# Interface variants of a minibinder against a Salipiger aestuarii histidine kinase

Target, a histidine kinase from Salipiger aestuarii (possibly a single domain): MLYQGHRHPLETVAVDNNEPPDDRIRGALHALSNMASVSASSARLLARKSDDPLVLQITEGLEASAERAKKALLDLEELLALPDRSD

Starting minibinder, 73 residues: SSLSSLSSSERRRLKIKRIEKEIKKLVDKYLKDAKKVKKNPSDGDLDKKIIKNLNKNAKKIAKYHRELKKEIQ

The site was a largely helical surface of the target, running from Ile25, Leu29 and Leu80 at one end, past Met35 and Ala66, to Leu46 and Val55 at the other. Two binder helices lay along it, joined by a loop near target Val55. Every structure and binding outcome described here was predicted by computation, and none was measured. Each mutant was made from and compared with the reference, meaning the best design up to that point.

## The first helix and the loop

Y30G+L31F replaced binder Tyr30, which touched target Met35, Ser39, Leu62 and Ala66 and hydrogen-bonded to Ser65, and binder Leu31, which lay against target Ala66. Computed binding went down, and no reliable pose emerged. Glycine may have destabilized the helix, although the phenylalanine could also have been responsible.

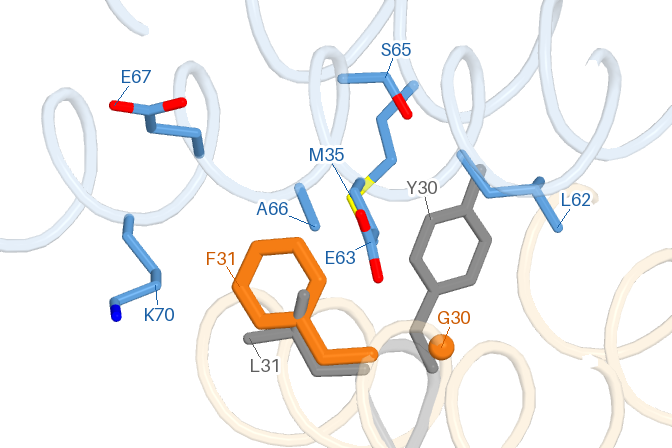
Y30G+L31F laid onto the reference pose near target Met35, Leu62 and Ala66, with old side chains gray, new ones orange and target residues blue. Dashes in these pictures mark polar contacts in a single prediction; the text follows the consensus of the predictions, so the two can differ.

In I16R+S42K, the edits fell on binder Ile16, which rested on target Leu80, and binder Ser42, which grazed target Asp52. The pair was predicted to be damaging. The binder could not be placed with confidence, so a mismatch between charged arginine and the target leucine remained only a possibility.

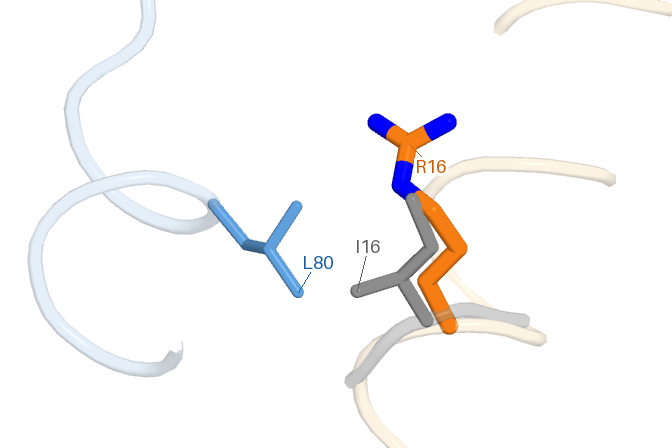
I16R beside target Leu80.

R13I+P41L removed binder Arg13, a salt-bridge partner of target Asp84, and binder Pro41, which sat against target Asp52, Val55 and Leu56. Predicted affinity decreased, leaving the pose uncertain. Loss of either the charge pair or proline's restraint on the loop could account for this.

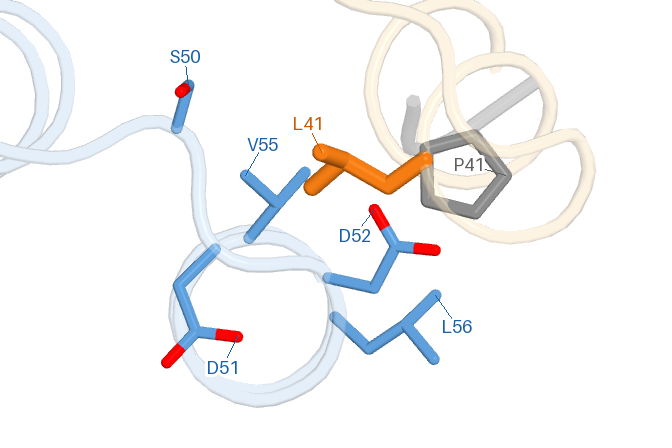
P41L laid onto the reference pose, with target Asp52, Val55 and Leu56.

## The helix segments flanking the loop

V37L+D47Q changed binder Val37, which touched target Thr59, and binder Asp47, which had no steady partner. The modelled interface improved greatly, and this mutant became the reference. Leu37 reached target Leu46 and Val55 as well as Thr59, while Gln47 brushed the first two. The longer leucine plausibly filled a hydrophobic gap, but the two contributions were not separated.

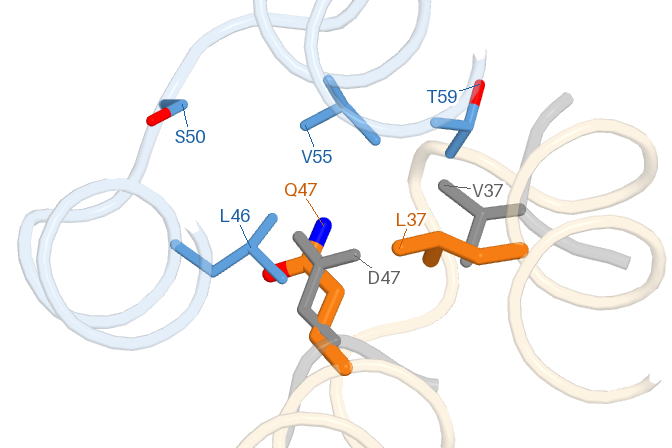
V37L+D47Q with target Leu46, Val55 and Thr59.

L37K+I72L altered that leucine together with binder Ile72, then against target Ile25, Arg26 and Leu29. Computed binding fell sharply. Lys37 lacked the contact with target Leu46, and Leu72 met target Ile25, Leu76 and Leu80. A charge in the hydrophobic patch or shifted packing at the binder's C-terminus may have been the cause.

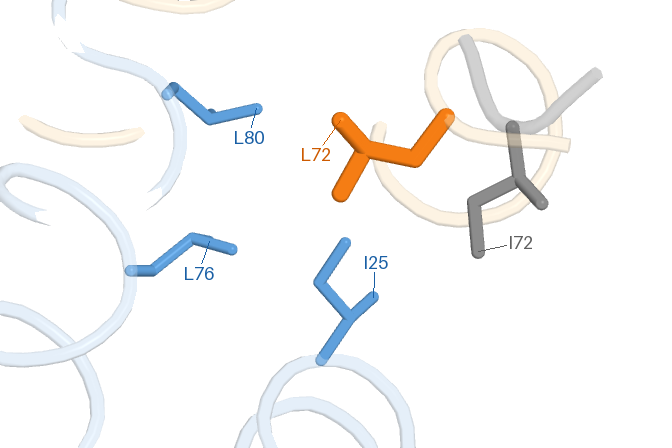
I72L with target Ile25, Leu76 and Leu80, the reference binder laid onto the new pose.

Q47S shortened binder Gln47, which made only glancing contact with target Leu46 and Val55. This single edit was predicted to be severely damaging and gave no dependable pose. Such light contacts did not explain the size of the effect; serine's lower helix propensity may have contributed.

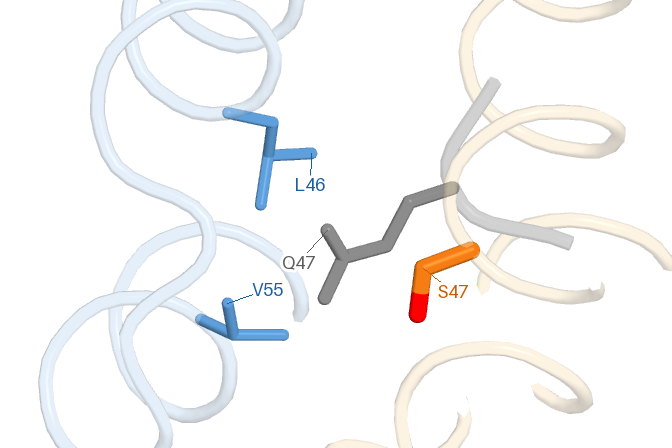
Q47S near target Leu46 and Val55.

K38W put tryptophan in place of binder Lys38, which leaned on target Thr59 and formed a salt bridge with Glu63. Predicted affinity decreased steeply, and the binding geometry was unresolved. A bulky, neutral ring cannot pair with glutamate as lysine does, and it may also have been difficult to accommodate.

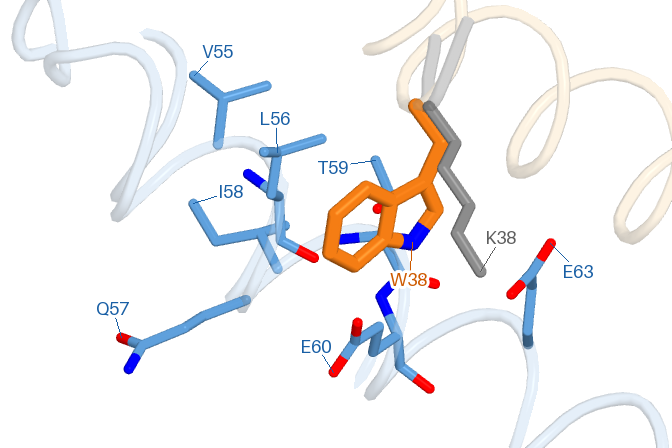
K38W laid onto the reference pose near target Thr59, Glu60 and Glu63.

## The length of the two-helix face

E20L replaced binder Glu20, which lay against target Leu73 and close to the like charge of Glu77. Computed binding went up, and the edit was carried into the reference. Leu20 contacted target Leu73, Leu76 and Glu77, probably relieving repulsion while extending the hydrophobic packing.

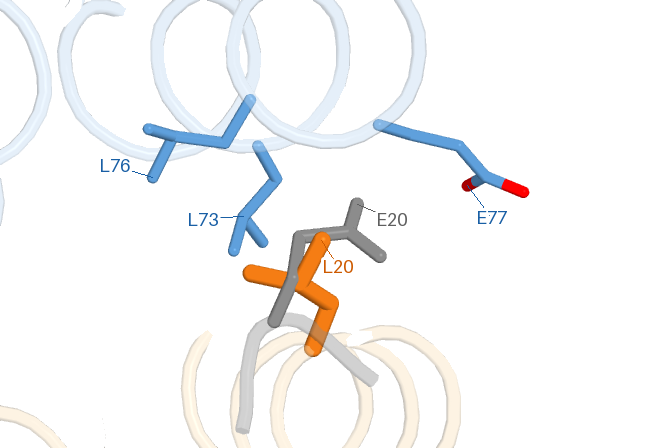
E20L with target Leu73, Leu76 and Glu77.

V27M+P41Y changed binder Val27, nestled among target Met35, Ala66, Ala69 and Lys70, and the binder's loop proline beside target Val55. The modelled interface deteriorated badly, with no trustworthy placement of the binder. Either larger side chain might have crowded its surroundings.

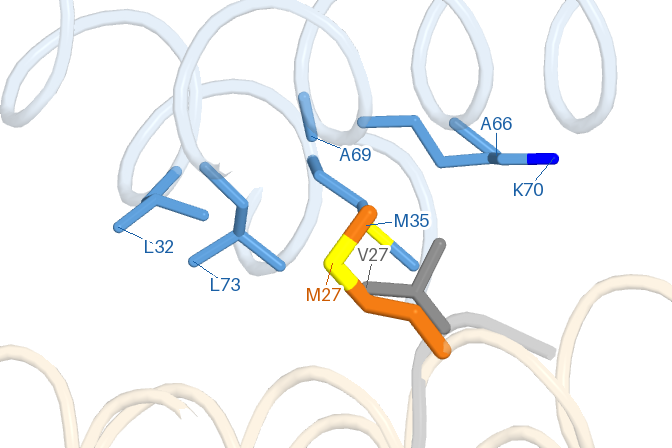
V27M among target Met35, Ala66, Ala69 and Lys70.

K38R+A62V edited binder Lys38, paired with target Glu63, and binder Ala62, which only skimmed target Ala36. The mutant was predicted to be tolerated, with no clear gain, and the reference was kept. Arg38 preserved the salt bridge and the contact with target Thr59, while Val62 stayed peripheral. A flexible, positively charged side chain appeared sufficient at position 38.

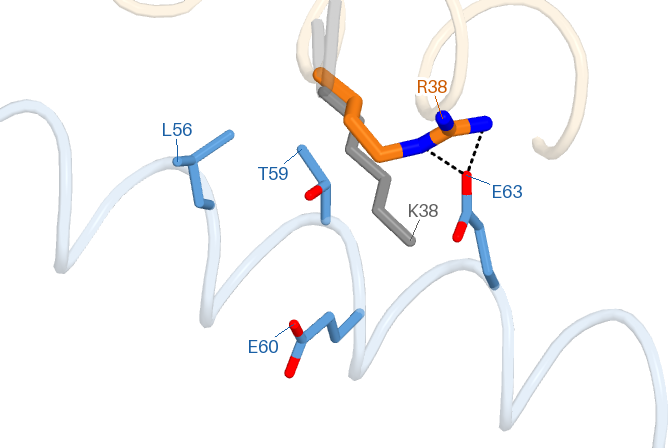
K38R with target Thr59 and Glu63.

L20K+K24E replaced binder Leu20, on target Leu73, Leu76 and Glu77, and binder Lys24, on target Leu73. Predicted affinity decreased. Lys20 gained a salt bridge to target Glu77 but lost Leu76, and binder Glu24 brought a negative charge near the same glutamate. The new charge pair apparently did not offset the reduced packing and added repulsion.

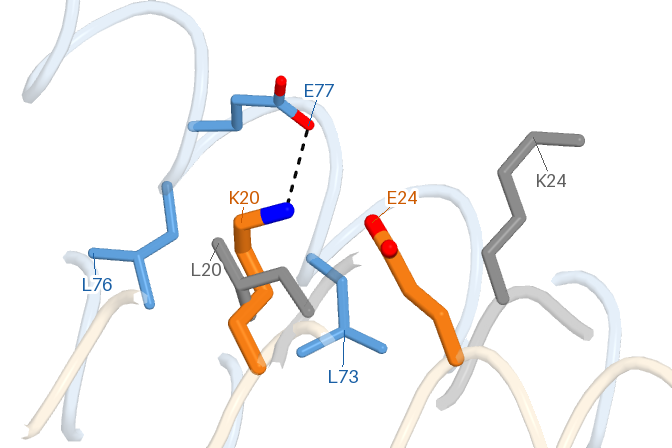
L20K+K24E beside target Leu73, Leu76 and Glu77.

V27I+L68Y enlarged binder Val27, in its niche by target Met35 and Ala69, and binder Leu68, which touched target Leu29. Computed binding went down. Ile27 additionally reached target Leu73, and Tyr68 added target Ala28, Leu76 and a hydrogen bond to the Ile25 backbone. However, binder Lys24, Tyr30 and Ala34 lost contacts, suggesting that the extra bulk disturbed the fit elsewhere.

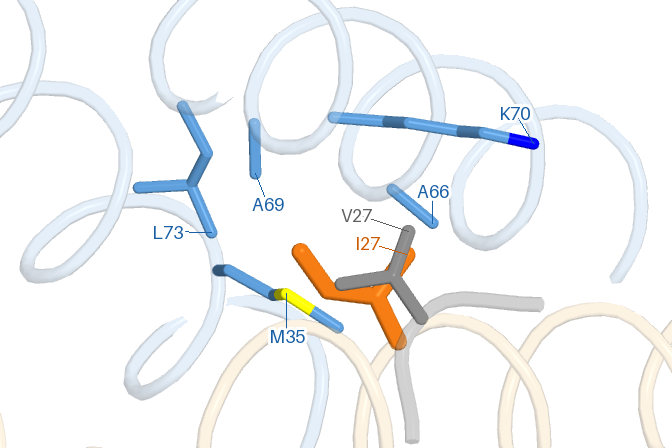
V27I with target Met35, Ala66, Ala69, Lys70 and Leu73.

K24E+H65Y combined the charge reversal beside target Leu73 with replacement of binder His65, which touched target Leu29 and Ser33 and hydrogen-bonded to the Leu29 backbone. Predicted affinity was essentially unchanged, and neither edit was retained. Both new residues kept their packing partners, although Tyr65 lacked the hydrogen bond. The tolerance of Glu24 here pointed to L20K as the likelier liability in L20K+K24E.

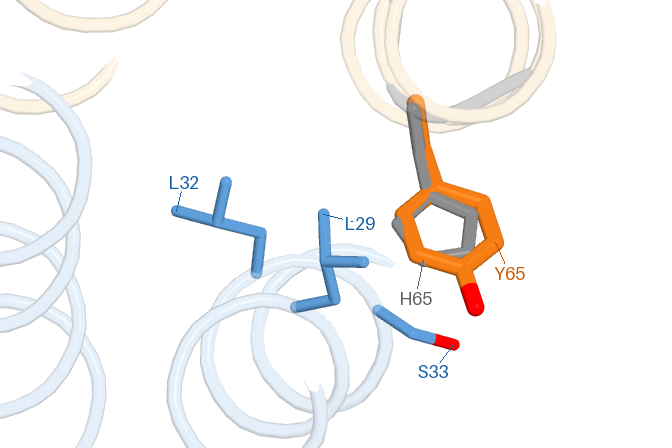
H65Y with target Leu29, Leu32 and Ser33.

## The loop and the middle of the site

P41I+N55Y exchanged binder Pro41, against target Asp52, Val55 and Leu56, and binder Asn55, which scarcely reached target Ala40 and Ala43. The combination was predicted to be highly damaging. Ile41 kept the proline's partners and Tyr55 settled on target Ala40, but binder Leu20, Leu37 and Leu54 lost contacts. An altered loop or the large ring may have shifted the helices.

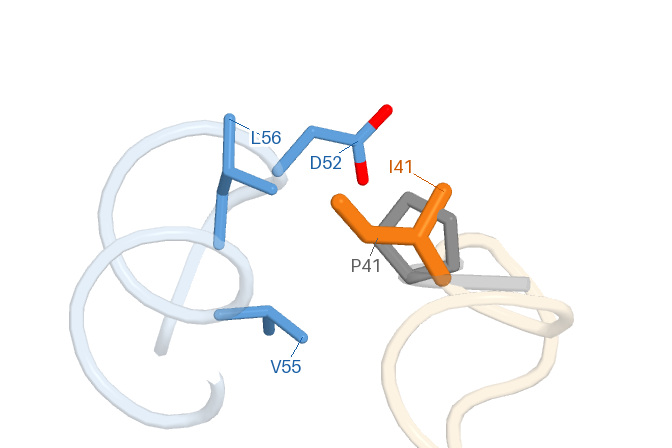
P41I with target Asp52, Val55 and Leu56.

L20F+I51F introduced aromatic rings at binder Leu20, beside target Leu73, Leu76 and Glu77, and binder Ile51, beside target Leu46 and Ala47. Computed binding dropped substantially. Both rings kept those partners, and Phe51 added target Ala43, so the contacts offered little explanation. The rings may have matched the surface less closely than the aliphatic side chains.

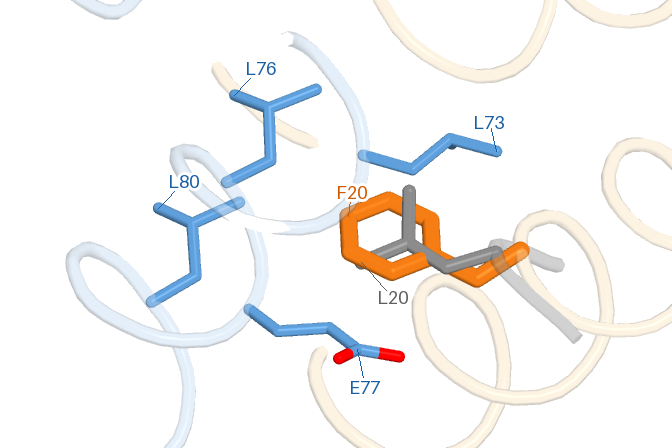
L20F with target Leu73, Leu76, Glu77 and Leu80.

D28H+Y30I changed binder Asp28, which had no persistent target contact, and binder Tyr30, which spanned target Met35, Ser39, Leu62 and Ala66. The pair was predicted to be advantageous and became the reference. His28 also lacked a steady partner, and Ile30 touched only target Met35. Elsewhere, binder Ala34, Ala58 and His65 gained target Thr59, Ala36 and Leu32, respectively, while some contacts disappeared, including a backbone hydrogen bond from binder Leu54 to target Ser39. A smaller but still hydrophobic residue at position 30 may have let the helices settle differently, although an effect of His28 could not be excluded.

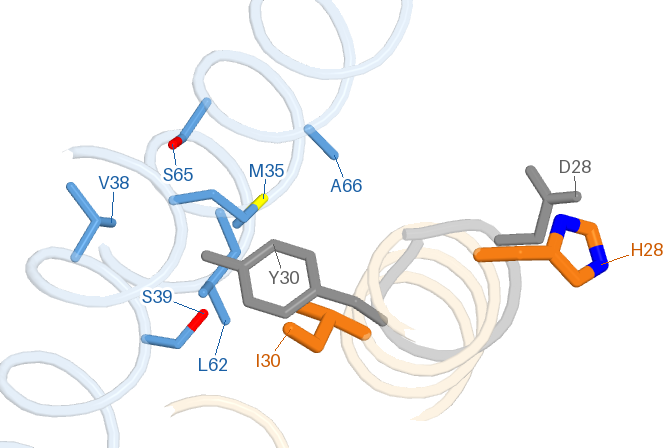
D28H+Y30I with target Met35, Ser39, Leu62 and Ala66.

## The whole interface

The best design carried E20L+D28H+Y30I+V37L+D47Q. Its computed binding was far better than that of the starting design, and its interface was modelled with confidence.

Its sequence: SSLSSLSSSERRRLKIKRILKEIKKLVHKILKDAKKLKKNPSDGDLQKKIIKNLNKNAKKIAKYHRELKKEIQ

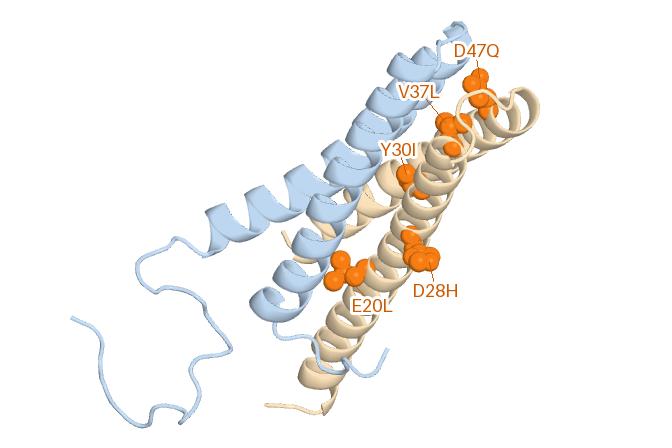
The final complex, with the target pale blue, the binder pale orange and side chains that differ from the start as orange spheres.

The predictions favored a closely fitted, mostly aliphatic face on the binder. On the first helix, this meant Leu20 against target Leu73 and Leu76, Val27 and Ile30 against target Met35, and Leu37 against target Leu46, Val55 and Thr59. They also favored lysine or arginine at binder position 38, opposite target Glu63, and glutamine over serine at position 47. On the second helix, binder Ile51, Leu54, Ala58 and Ile61 covered the target's alanine-rich stretch from Ala36 to Ala47. Binder His65, Leu68 and Ile72 gathered around target Leu29, with tyrosine tolerated in place of the histidine.

The predictions disfavored a charged residue at binder position 20 and tryptophan at 38. On the weaker evidence of paired edits, they also argued against replacing Pro41, placing a positive charge at 16 or 37, reducing position 30 to glycine, enlarging Val27, or adding aromatic bulk at 20, 31, 51, 55 or 68. Across this site, matching the local shape and polarity appeared to matter more for predicted affinity than adding contacts.